Q: A lone tyrosine sits at one end of a mostly helical site on the target, an Rrf2 family protein from Lactobacillales.

The target's sequence is: MSYSVAFSQSLEILSYIALKTKIGEDQYLTIKQISERLNVPVPSVKRLIGLLKNGGFIESKKGVNGGLSLTRLPKDVSVYEIFEAVEGRSPLFKIYNNFDTNNFIHREEAENMLTNINALLISAEKAMLKELKNESLADLFQLEHENK

The starting minibinder is: SKLEWLKEGEGGDLVRRSLEFLEGFAERGRATERALRVVRSFAEDFDPDDPIAARLRAAARRMEAQLEEQRRRRQ

Predicted complex (target, then binder):
């Protein structure tokens, strides 16, 4: 499975909504406004909005002055949650692990290799998820945020 | 611990899969220096009293013993 631009586009969508609207005020962004600002076709924006609504990040209000707004404060939304909603719950790596080491002349080396491949991929996935969890949507806006 | 939130949702799947692989490697005598480093690092991401950390430390001890045995055979 390879990642698409959908995750990056979803971050831009949510950031744009967060910058232009406030929870509890009647300020909304339309799909057309998002499409024009991000240079993303309307059908693609609609698909992403569907994922983000299902993820519980945004809601829509119908009517002439309606549109999209956040349902949660940006500081309470981790980037990891957005990733999960857009890319799903599939493992980052699917492990093959079917190399046949029986009666293999280099069996010990092959077994070490297989162990190391799995260990490497576990470590890489953990590092990615930890990085995404440590960032909130609000952290993406803050210039004074201490990054250590 | 920074990974406590991983015990739910997608994170829970990573933790479960990682325990299965890492414990399996230790049980089958397939330890490597890299696998030991990964197990130790993972154990440190949880509260020391967390049962997951205890399982990872147990796997690490098994791997340490296996690596020591491997070194003795090669020296």

How do they meet?

A: Binder W5 lies against that tyrosine, target Y80, while the binder's first two helices follow a target helix carrying T115, I122 and K126. Residues named here belong to the binder up to position 75, and to the target from 80 onward. Every structure, and every gain, loss or lack of change, is a computed estimate rather than a measurement.

Q: In helix 3, R74 forms a salt bridge with target E108. What does R74->Q do?

A: The candidate is predicted to bind about as well as the start, which stays the incumbent, the best design so far. Q74 has no lasting contact with the target, suggesting that the bridge contributes little.

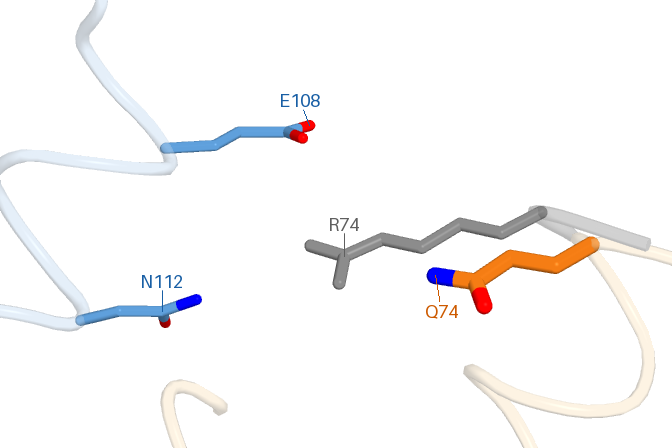
R74->Q beside target E108 and N112, with the old side chain gray, the new one orange and target residues blue. Each close-up shows one of several predicted models, with close polar atoms joined by dashes; the discussion ignores those that don't recur across predictions.

Q: D45, in helix 2, pairs with target K126 and K130. What about D45->E?

A: Predicted binding is far worse, and the binder cannot be placed reliably. The charge is unchanged, so aspartate's shorter reach may be what suits these lysines.

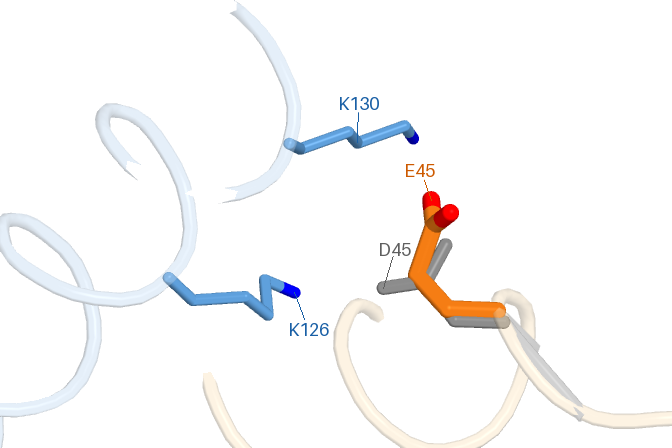
D45->E laid onto the earlier design's pose, with target K126 and K130.

Q: L3, in the opening loop, has no regular partner on the target. How does L3->D fare?

A: It is predicted to bind better and becomes the incumbent. D3 also stays free, but E10 gains hydrogen bonds to the backbone of target R89 and S90, and S41 a backbone hydrogen bond with K126. The benefit seems indirect, perhaps from a loop that settles differently with a polar residue.

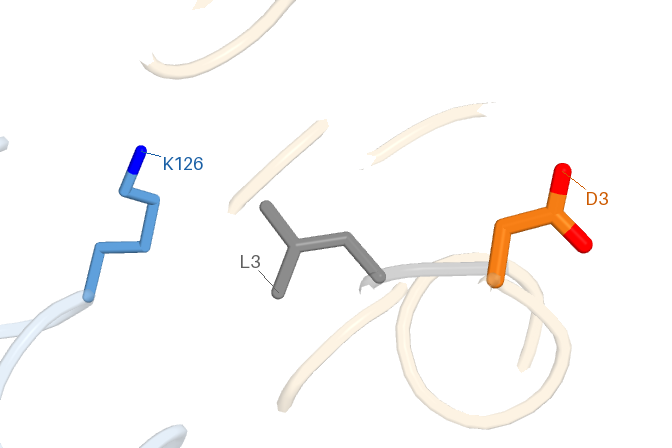
L3->D, shown with target K126.

Q: In helix 1, L22 rests against target I122. What follows from L22->E?

A: This candidate is predicted to bind far worse, with no dependable placement. The swap probably forces a charge into largely hydrophobic surroundings, where shedding water is costly.

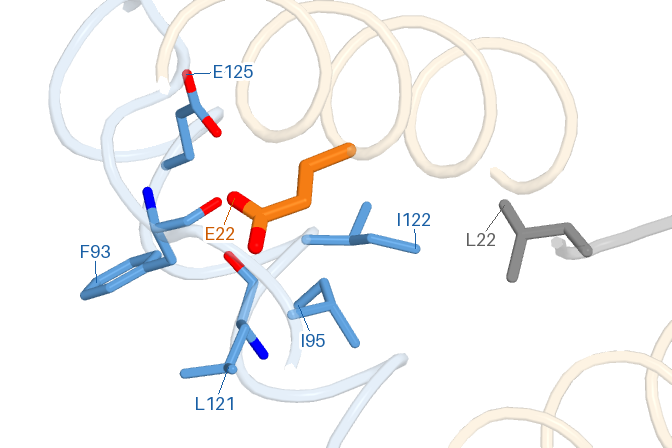
L22->E laid onto the earlier design's pose, with target F93, I95, L121, I122 and E125.

Q: Loop residue T32 nestles against target N112, T115 and N116, hydrogen bonding to N116. And T32->S?

A: Worse binding is predicted. Serine keeps the hydrogen bond but loses the packing, while L22 leaves target I122 and F25 leaves N118. Threonine's methyl group likely helps seat this loop.

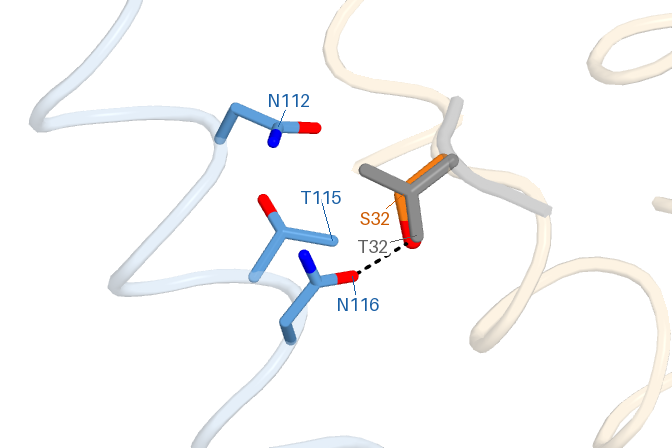
T32->S beside target N112, T115 and N116.

Q: F25, in helix 1, touches target T115 and N118. What happens with F25->I?

A: The candidate is predicted to bind better and takes over as incumbent. I25 keeps only T115 and L22 loses I122, but F21 now reaches target T115 and A119. The smaller side chain may give the neighboring ring room to settle.

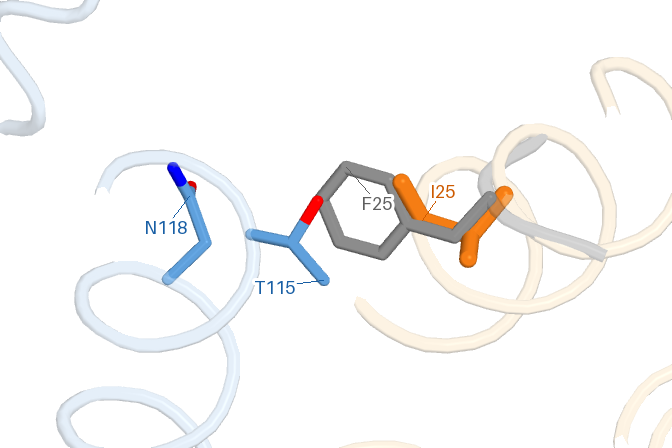
F25->I with target T115 and N118.

Q: E10 starts helix 1, contacting and hydrogen bonding with target Y80, E84 and R89. It also bonds to the S90 backbone and lies near E125. What does E10->P do?

A: It is predicted to bind far better, so the swap is carried forward. P10 fits against target Y80, F83, E84 and L129, W5 gains a backbone hydrogen bond with Y80, and L14 reaches L129. Proline plausibly suits this partly aromatic patch, steadies the helix start and removes repulsion from E125, though these effects cannot be separated.

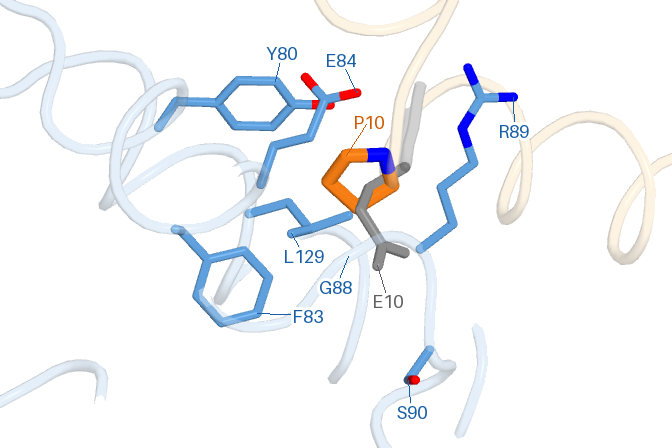
E10->P among target Y80, F83, E84, G88, R89, S90 and L129.

Q: One helical turn along, L14 lies against target E125, K126 and L129. What of L14->E?

A: Modelled binding is far worse, and no reliable complex emerges. Leucine probably covers L129 and the hydrocarbon stems of the charged residues, whereas glutamate would bury a negative charge beside E125.

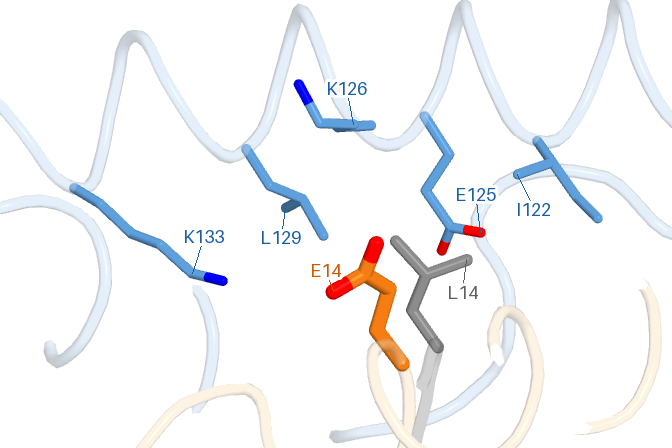
L14->E with target I122, E125, K126, L129 and K133.

Q: And L14->F, against those same partners?

A: That candidate is predicted to bind worse. F14 keeps leucine's contacts and adds target I122, which L22 and V38 also reach, while D13 pairs with R89. However, P10 loses L129, F21 loses A119 and F42 loses I122. The bulkier ring seems to disturb more useful packing than it creates.

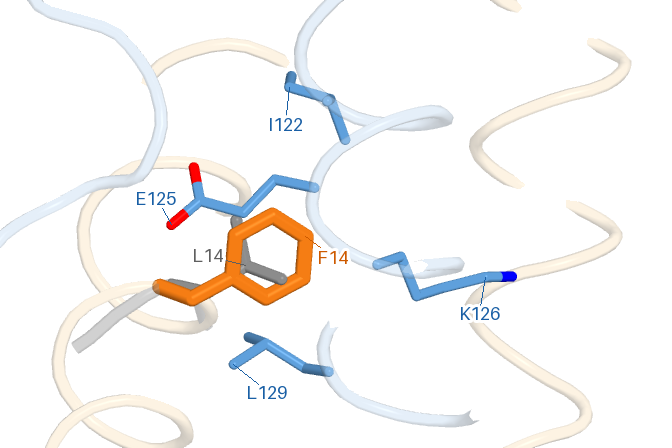
L14->F with target I122, E125, K126 and L129.

Q: R17, in helix 1, leans on target P91 and forms a salt bridge with E125. How does R17->N compare?

A: Far worse binding is expected. N17 only grazes target P91 and I95, and F21 trades A119 for I95. Asparagine apparently lacks the length and charge to replace arginine here.

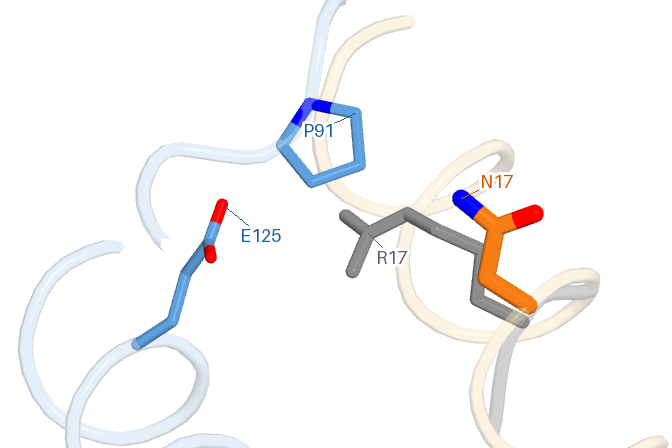
R17->N beside target P91 and E125.

Q: In helix 2, F42 covers target I122 and K126. What about F42->M?

A: Predicted binding is about the same, so the incumbent stays. M42 merely brushes those residues, but V38 gains contact with I122, which may compensate.

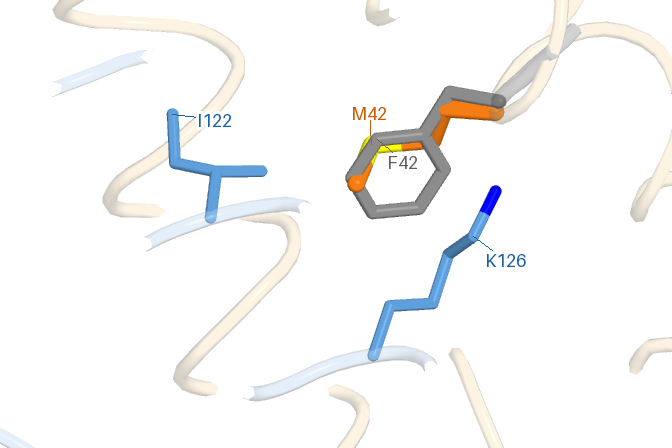
F42->M with target I122 and K126.

Q: In the incumbent, loop residue R30 pairs with target E111 and sits near R107. What does R30->E change?

A: Little, as far as computed binding goes, and R30 is kept. E30 loses the bridge and lies near the like-charged E111. These charges are probably exposed enough for water to soften their effects.

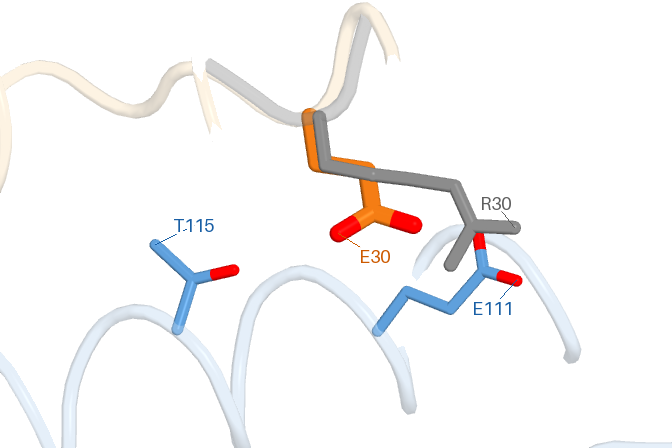
R30->E beside target E111 and T115.

Q: W5, in the opening loop, spreads over target Y80, L129, K130 and K133, with a backbone hydrogen bond to Y80. And W5->E?

A: The candidate is predicted to bind far worse. E5 finds no lasting partner, and P10 loses target Y80 while gaining G88. Tryptophan's broad ring likely anchors this end in a way that a negative charge cannot, despite the lysines.

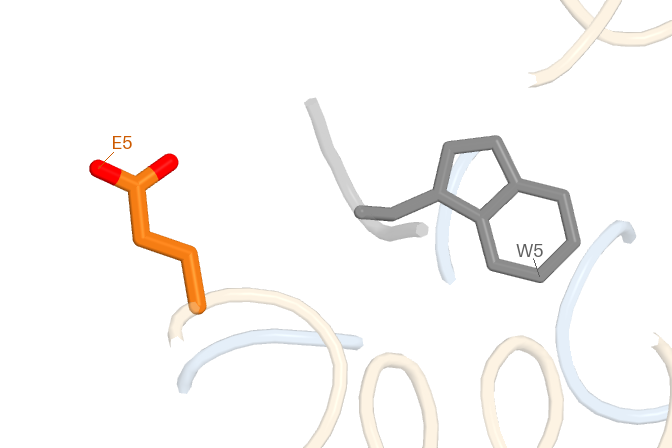
W5->E with the old binder laid onto the new pose and no target residue close enough to draw.

Q: S41, in helix 2, hydrogen bonds to target K126. What comes of S41->E?

A: It is predicted to bind much like the incumbent, which stands. E41 only skims K126 and forms no salt bridge, so serine's hydrogen bond appears dispensable.

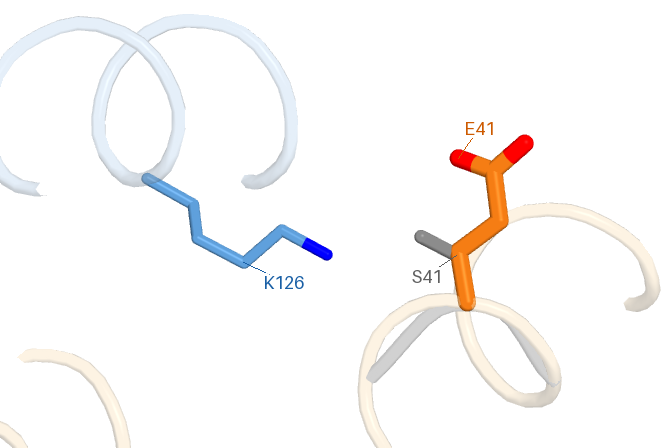
S41->E beside target K126.

Q: Early in helix 1, G11 makes a backbone hydrogen bond with target Y80. How does G11->E do?

A: This one is predicted to bind worse. E11 keeps that bond, touches Y80 and K133, and forms a salt bridge with K133. But W5 loses its hold on Y80 and L129, suggesting that the added side chain crowds out a more valuable neighbor.

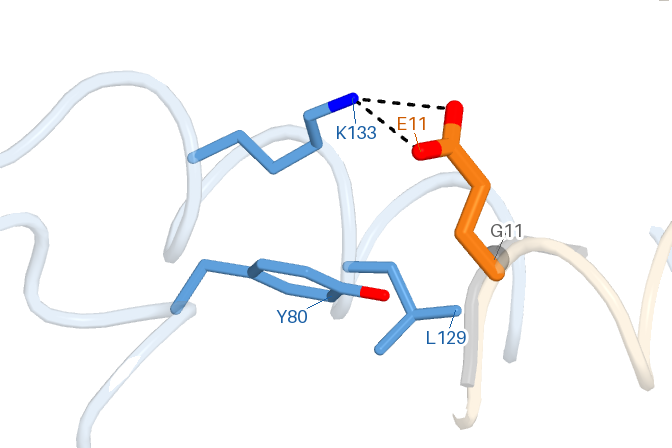
G11->E with target Y80, L129 and K133.

Q: The adjacent G12 makes only glancing contact with target Y80. What about G12->A?

A: Expected binding is essentially unchanged, and the incumbent remains. A12 has no persistent target contact, so its methyl group presumably points clear of the interface.

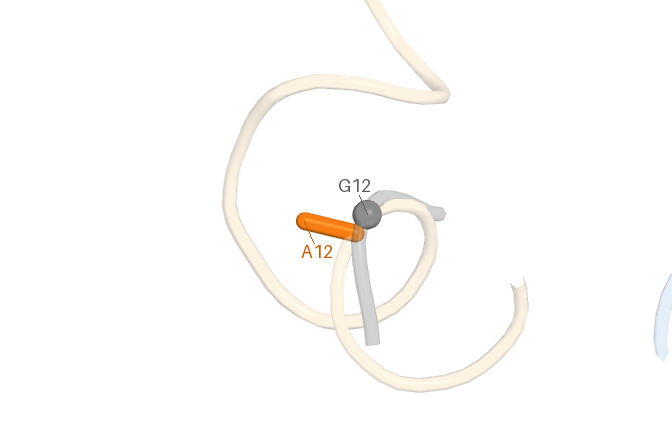
G12->A, with no target residue close enough to draw.

Q: R74 still pairs with target E108. What if its charge is reversed by R74->E?

A: The candidate is predicted to bind about equally well and is not adopted. Like glutamine there, E74 leaves the target alone, again implying that this bridge is peripheral.

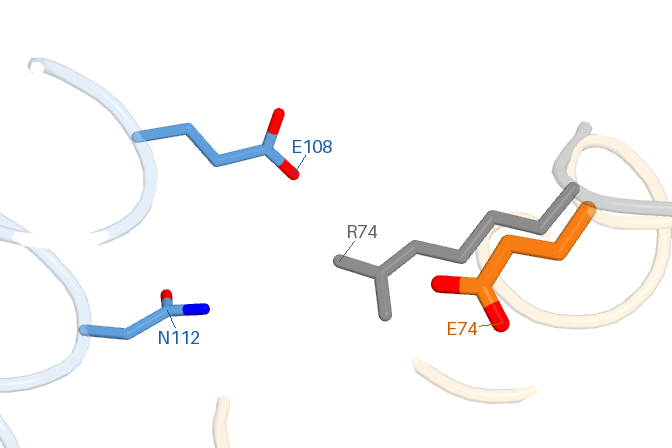
R74->E with target E108 and N112.

Q: G9, in the loop just before P10, lightly brushes target Y80, E84 and R89. What does G9->P do?

A: It is predicted to bind far worse. P9 settles against target R89, but W5 loses its backbone hydrogen bond with Y80 and P10 loses F83. The loop may need a backbone shape that glycine allows and proline does not.

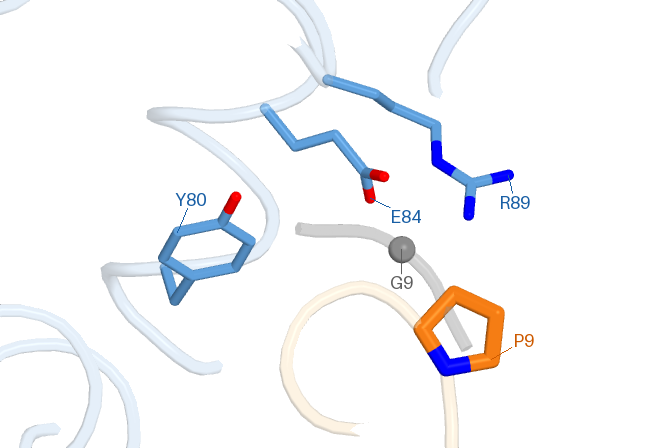
G9->P beside target Y80, E84 and R89.

Q: Which candidate ranks highest overall?

A: The one carrying L3->D/E10->P/F25->I, which is predicted to bind far better than the start, with a confidently modelled interface.

Its sequence is: SKDEWLKEGPGGDLVRRSLEFLEGIAERGRATERALRVVRSFAEDFDPDDPIAARLRAAARRMEAQLEEQRRRRQ

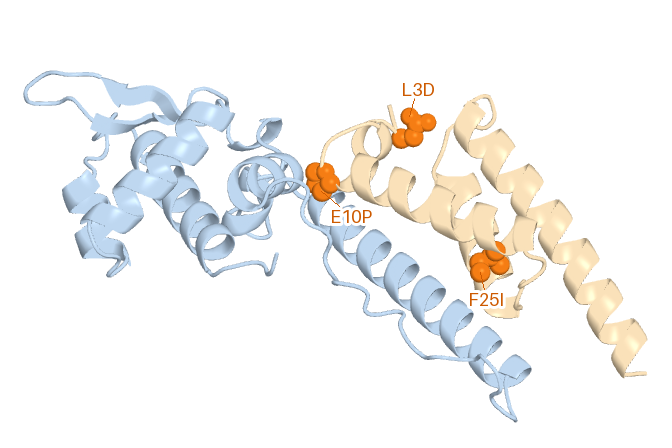
The whole final complex, with the target pale blue, the binder pale orange and side chains that differ from the start as orange spheres.

Q: What does this target want from a binder?

A: The predictions favor closely fitted hydrophobic packing around target Y80 and L129, supplied by binder W5, P10 and L14, with glycines at 9 and 11 apparently giving them freedom and room. Farther along, they favor a nonpolar residue at 22, isoleucine over phenylalanine at 25 beside F21, and threonine at 32 against target N116. The charged residues worth keeping are the long R17, facing target E125, and the short D45, facing K126 and K130. Away from the contact surface, aspartate is preferred to leucine at 3.

Binder positions 12, 30, 41, 42 and 74 tolerate the swaps tried. The predictions argue against glutamate at 5, 11, 14, 22 or 45, a bulky ring at 14, proline at 9, and shorter side chains at 17 or 32. They also caution against adding a contact that displaces the packing around it.